Nanobody variants against 7,8-dihydroneopterin aldolase

Target, 7,8-dihydroneopterin aldolase from Sporomusaceae (possibly one domain of it): MDSIRLQNMIFFGYHGALEAEQQIGQRFMLDAVLYLDLKSAGQSDDLRDTVNYADVYSVIKELVENRRFNLLEGLAEAIAQKILADFFIDKIDIVIRKPSAPVAGIFDYVEISITREKRK

Starting nanobody, numbered sequentially along the chain: EVQLVESGGGLVQPGGSLRLSCAASGFDFGYYDMHWVRQAPGKGLEWIGRISVVGLIYYAPSLKSLVTISRDNSKNTLYLQMNSLRAEDTATYYCVREDLEGGEFQLDHWGQGTTVTVSS

Structure prediction before any mutation:
Amino acid sequence: MDSIRLQNMIFFGYHGALEAEQQIGQRFMLDAVLYLDLKSAGQSDDLRDTVNYADVYSVIKELVENRRFNLLEGLAEAIAQKILADFFIDKIDIVIRKPSAPVAGIFDYVEISITREKRK
Amino acid sequence: EVQLVESGGGLVQPGGSLRLSCAASGFDFGYYDMHWVRQAPGKGLEWIGRISVVGLIYYAPSLKSLVTISRDNSKNTLYLQMNSLRAEDTATYYCVREDLEGGEFQLDHWGQGTTVTVSS
């Protein structure tokens, strides 16, 4: 299936269940994969026949930077719902990495990954 | 408190144009997607369109050529321009805010509405 990938978008946000996370904030890294048919746009060379990934980035940035969620799952769900509603795509993968997760241990990050399809 | 106050309704002849305004207060207007919805007498609600926080605009397919939605965040005002008005456009027009509630985006605040009557 054809796709557009927005890889390793880095934002600063205030998501998390702990008060410190909500007050201090931290970095979040996101991947988004937009699944849509790209053949029509490839044939026409017309921006109107594809999804403008700069607009997708702006919507994601707004949600990550200006909204607050307790869970990464909640943030990912909101992003998926909004992108599927705003753009003509069939399916979206959202990955969110949280390197400063409040877990006692030594690792690089906690990651969640969801896939959502447009309802028919 | 969230307030949405529509204005600009009234009597207009078929073929005419009208611009509706919605003055928003009690919240950070620029952080919310905004909608226009109408209700003809004795009919259900009909969605007209929305404008996103990043400036993306979506219209009901049947109305796309007849209406234009815009916003001025410096004035906390949402606009609906209507052209080539017909008798079937007679309705009460509502300004509506979209917000995240319970993990879903929902239409959470409605104005009182402004009435447009298209009649010769």

All structures and binding outcomes here were predicted by computation, and none was measured in an experiment.

Trial 1. The binder swaps Y32L in CDR1, V54Q in CDR2 and F105M in CDR3 were together expected to hurt badly. In the starting design, Y32 had grazed target R67, V54 had rested on target S58, and F105 had lain against target L63, A78 and K82. The variant could not be placed reliably on the target. Losing aromatic surface or making position 54 polar may have mattered, but no swap could be singled out. The starting design remained the parent sequence.

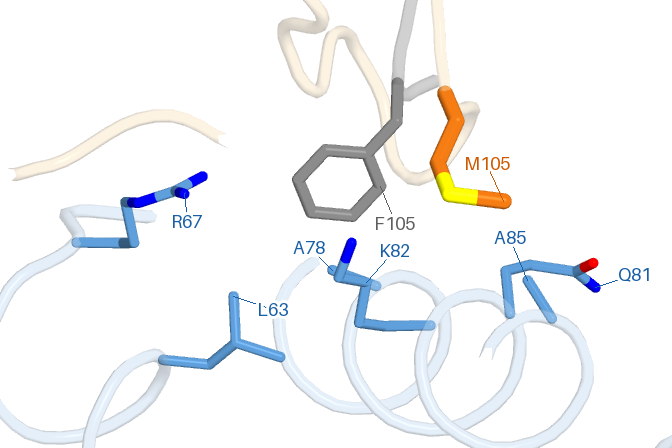
Binder swap F105M near target L63, A78, Q81 and K82, with the old side chain in gray, the new one in orange and target residues in blue. Dashes in these pictures mark polar contacts in a single prediction; the text goes by what most predictions agree on, which may be fewer bonds.

Trial 2. D33G, in the binder's CDR1, was expected to hurt greatly. The aspartate had formed a salt bridge with target K82 while sitting near the like charge of target D86. With glycine, no dependable binding arrangement emerged. The bridge was probably worth more than any relief from repulsion, and glycine may also have loosened the backbone.

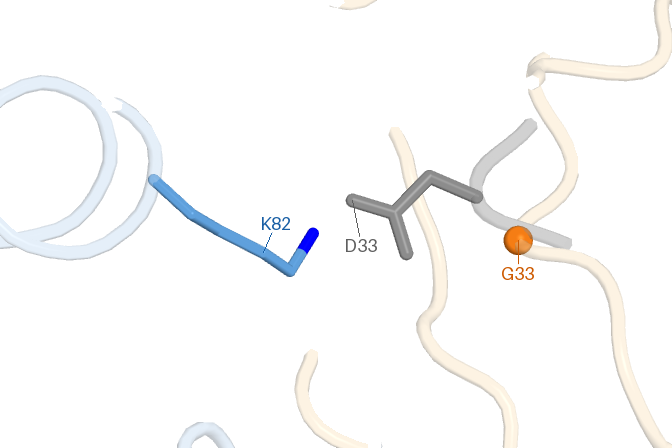
Binder swap D33G beside target K82.

Trial 3. Reversing a charge in the binder's CDR3 with E98R was expected to hurt severely. Like binder D33, E98 had paired with target K82. The variant's position on the target was uncertain, but an arginine there would presumably have replaced attraction to that lysine with repulsion.

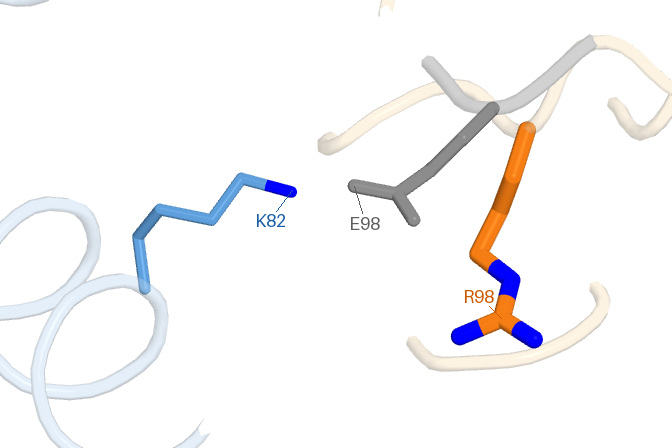
Binder swap E98R beside target K82, with the variant laid onto the parent's pose.

Trial 4. The CDR2 swap V54Y was expected to hurt by a wide margin. The binder's compact valine had sat against S58 on a target helix, whereas the tyrosine variant gave no trustworthy complex. Limited room beside the helix was a plausible reason, and one consistent with the longer glutamine in trial 1.

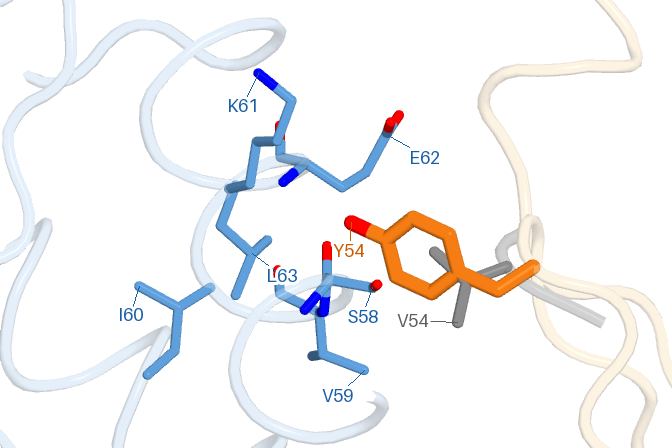
Binder swap V54Y near target S58, V59 and E62, with the variant overlaid on the parent's pose.

Trial 5. With D33N in CDR1, predicted binding was expected to suffer heavily. Asparagine kept roughly the size and shape of the binder's aspartate but lacked the charge for a salt bridge to target K82, and the variant found no convincing placement. Together with D33G, this suggested that the negative charge itself mattered.

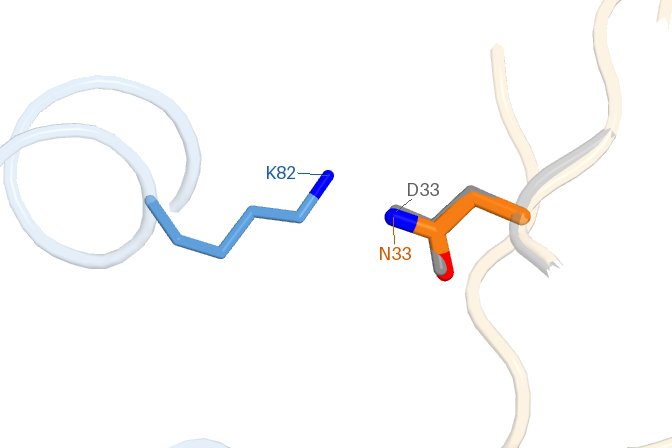
Binder swap D33N beside target K82, with the variant superimposed on the parent's pose.

Trial 6. Y31N and D33E in CDR1, combined with R50V in CDR2, were expected to hurt greatly. Binder Y31 had leaned on target N66, and D33 had paired with target K82. Binder R50 had formed a salt bridge with target D86 and a hydrogen bond to the backbone of target A85. No reliable complex was obtained. Valine could not have supplied the arginine's polar contacts, and glutamate kept the charge at 33 but changed its reach, so several explanations stayed open.

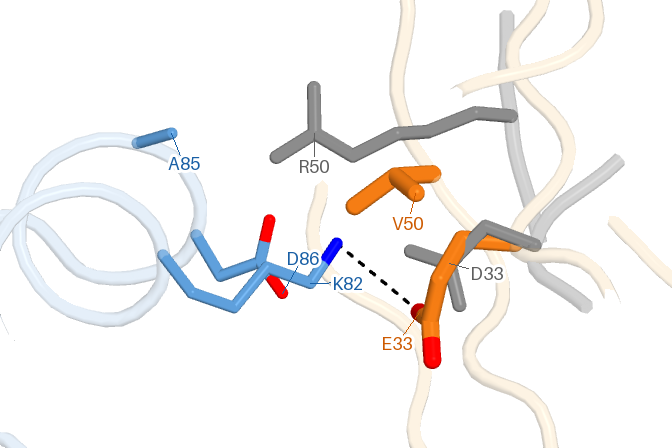
Binder swaps D33E and R50V near target K82, A85 and D86.

Trial 7. L56K, in the binder's CDR2, was expected to hurt. Leucine had nestled against target D55 and F87, and the lysine variant had no well-defined position on the target. Although lysine might in principle have paired with D55, the result suggested that a nonpolar side chain next to F87 was more useful. The parent sequence was still the starting design.

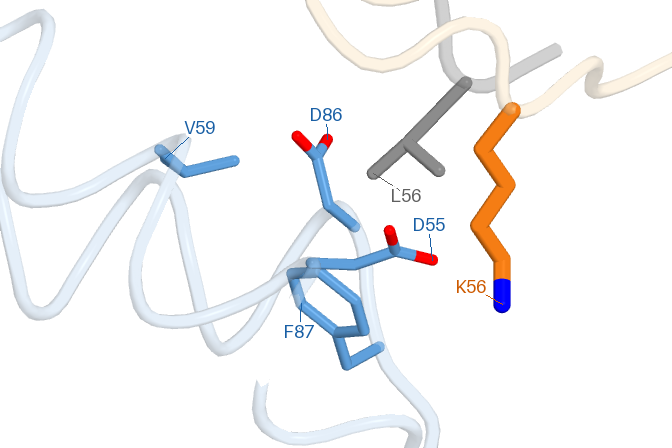
Binder swap L56K among target D55, V59, D86 and F87.

Trial 8. L100F, in the binder's CDR3, was expected to help greatly. Leucine had touched only F69, in a target loop. Phenylalanine kept that contact and extended to E77 and A78 on a target helix, while binder Y32 settled against target R67. The broader, flat ring apparently spanned a surface that leucine had only partly covered. This variant became the parent sequence.

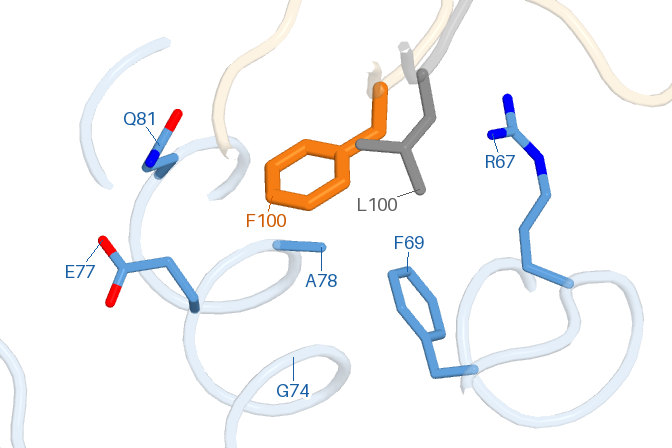
Binder swap L100F near target F69, E77 and A78.

Trial 9. Adding a hydroxyl to the same ring with F100Y was expected to make little difference. Tyrosine stayed against target F69 and A78 but no longer met E77. Target R67 also lost its contact with binder Y32 and its hydrogen bond to the backbone of binder Y31. The contacts did not explain why these losses cost so little, though either aromatic ring seemed acceptable. The parent sequence kept F100.

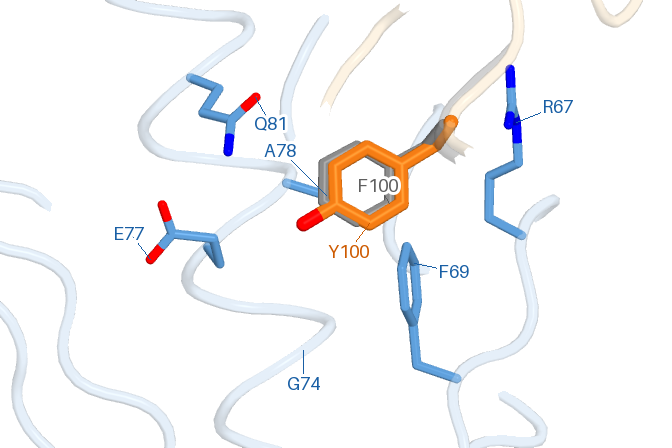
Binder swap F100Y near target R67, F69, E77 and A78.

Trial 10. The CDR2 swap Y58Q was expected to hurt. The binder's tyrosine had lain against target D86 and hydrogen-bonded to its backbone. Glutamine bonded to the backbone of target A85 instead, and binder R50 lost its own hydrogen bond there. The cost may have come from removing the ring's contact, from disturbing R50, or from both. The swap was not kept.

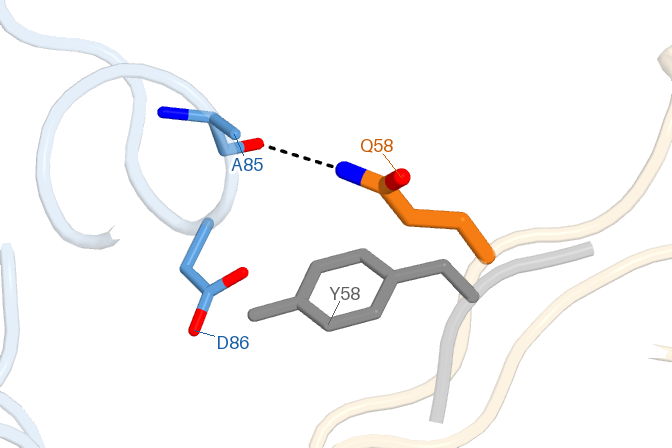
Binder swap Y58Q beside target A85 and D86.

Trial 11. Removing a CDR3 side chain with F105G was expected to hurt severely. In the parent sequence, the ring had rested on target A78, Q81 and K82, whereas glycine made no lasting contact. Binder E98 lost its salt bridge to target K82, binder R50 its hydrogen bond to target A85, and binder Y32 its contact with target R67. New contacts from binder Y31 to target R67, and from binder F100 to target Q81 and K82, did not compensate. A large side chain at 105 appeared to brace the surrounding interface, and F105 stayed.

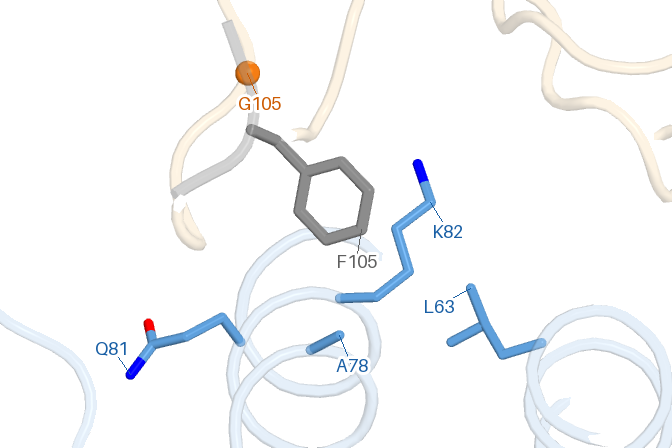
Binder swap F105G among target L63, A78, Q81 and K82.

Trial 12. I57L, in the binder's CDR2, was expected to help. Neither isoleucine nor leucine touched the target consistently, so the contacts did not explain the gain. An indirect effect on the neighbouring binder residues L56 and Y58 was possible but unproven. L57 was carried into the parent sequence.

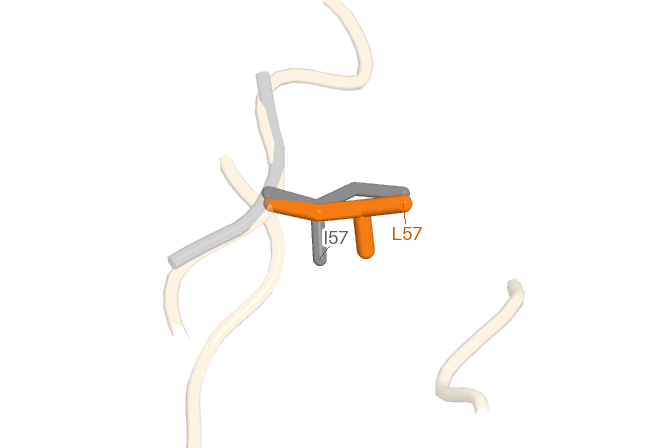
Binder swap I57L, with no target residue near enough to be drawn.

Trial 13. On its own, the CDR2 swap R50S was expected to hurt badly. Despite lying near the positive charge of target K82, the binder's arginine had held a salt bridge to target D86 and a hydrogen bond to the backbone of target A85. The serine variant could not be positioned with any certainty. Like the valine in trial 6, serine probably lacked both the reach and the charge for this site, and R50 was retained.

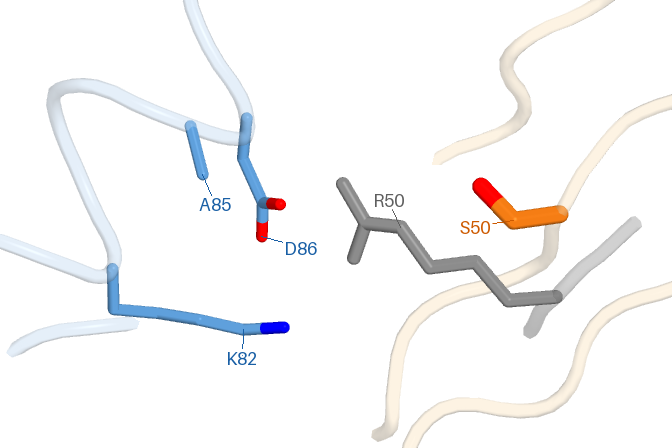
Binder swap R50S near target K82, A85 and D86.

Trial 14. Enlarging a CDR3 ring with F105W was expected to help. The binder's phenylalanine had contacted target A78, Q81 and K82, with its backbone hydrogen-bonded to Q81. Tryptophan lacked that bond but kept the side-chain contacts, reached target L63 and R67, and hydrogen-bonded to the backbone of target A78. Its larger ring system, with an NH donor, seemed to fill the space between the target's helices more completely. W105 joined the parent sequence.

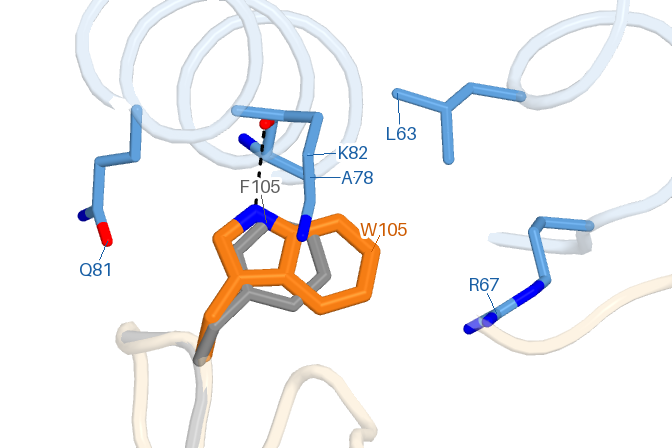
Binder swap F105W among target L63, R67, A78, Q81 and K82.

Trial 15. R50V in CDR2, with F100V and G103Y in CDR3, was expected to hurt greatly. Binder R50 had engaged target A85 and D86, F100 had covered target F69, E77 and A78, and the backbone of G103 had hydrogen-bonded to target Q81. The variant gave no credible complex and was dropped. Trials 8 and 13 made the loss of the ring and of the arginine plausible causes, while the effect of G103Y could not be separated from theirs.

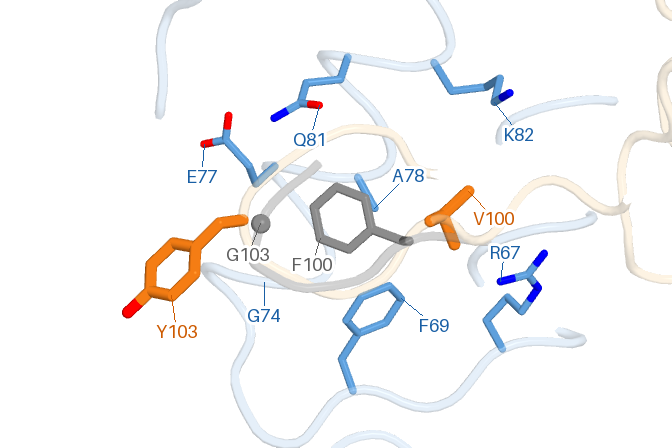
Binder swaps F100V and G103Y near target F69, E77, A78 and Q81, with the variant laid onto the parent's pose.

Trial 16. D28T in CDR1, with V53F and Y58F in CDR2, was expected to help. Binder position 28 had no persistent target contact before or after. At 53, valine had met only target E62, while phenylalanine also reached target V59, L63 and K82. At 58, phenylalanine stayed against target D86 but gave up the hydrogen bond to its backbone. The wider nonpolar contact at 53 was a plausible contributor, although no variant isolated it. All three swaps entered the parent sequence.

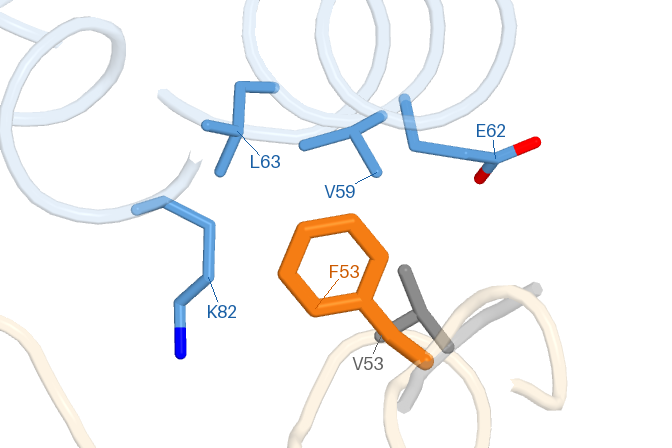
Binder swap V53F among target V59, E62, L63 and K82.

Trial 17. The CDR1 swap Y31Q was expected neither to help nor to hurt appreciably. Like the binder's tyrosine, glutamine rested on target N66 and hydrogen-bonded through its backbone to target R67, although binder V54 lost contact with target E62. The contacts at position 31 apparently did not require a ring. The parent sequence kept Y31.

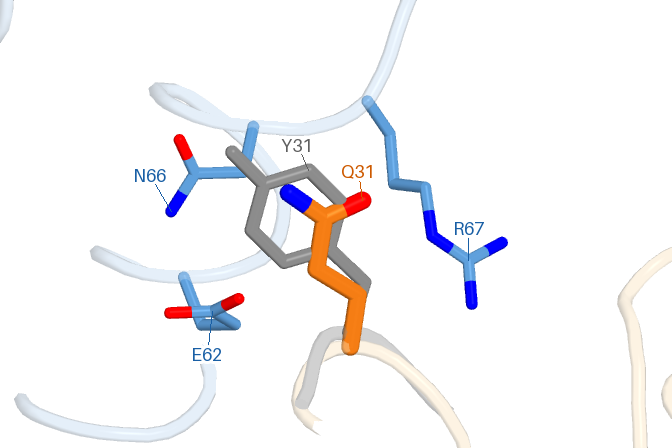
Binder swap Y31Q near target E62, N66 and R67.

The best design overall came from trial 16. It carried D28T, V53F, I57L, Y58F, L100F and F105W, had a confidently modelled interface, and was predicted to bind far better than the starting nanobody.

Final sequence: EVQLVESGGGLVQPGGSLRLSCAASGFTFGYYDMHWVRQAPGKGLEWIGRISFVGLLFYAPSLKSLVTISRDNSKNTLYLQMNSLRAEDTATYYCVREDFEGGEWQLDHWGQGTTVTVSS

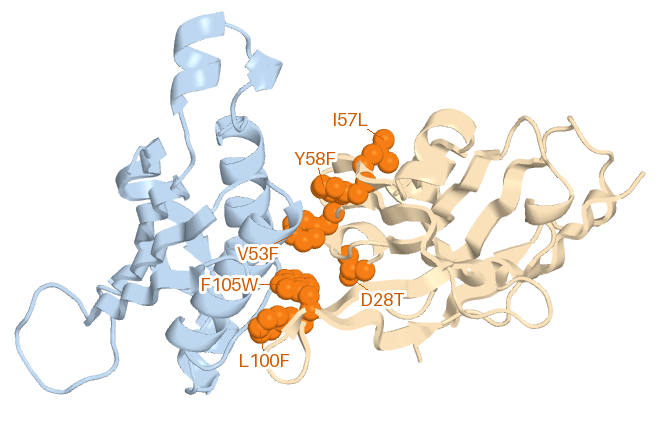
The whole final complex, with the target in pale blue, the binder in pale orange and the side chains that differ from the start as orange spheres.

Against this target, the predictions favored a binder that combined matched charges with broad aromatic contacts. The charges were binder D33 and E98 facing target K82, and binder R50 reaching target D86 and the backbone of A85. Binder D99 also paired with target R67 but was never varied. In CDR3, the preferred rings were phenylalanine or tyrosine at 100, against target F69 and A78, and tryptophan at 105, between target L63 and the helix bearing A78, Q81 and K82. In CDR2, the favored design had phenylalanines at 53 and 58, which were tested only in combination, a compact valine at 54, and leucines at 56 and 57, the latter for unclear reasons. Binder position 31 accepted either tyrosine or glutamine.

The predictions argued against removing the binder's charge at 33 or 50, reversing it at 98, or stripping away the side chain at 105. They also disfavored a bulky ring at 54, lysine at 56, and glutamine in place of the ring at 58.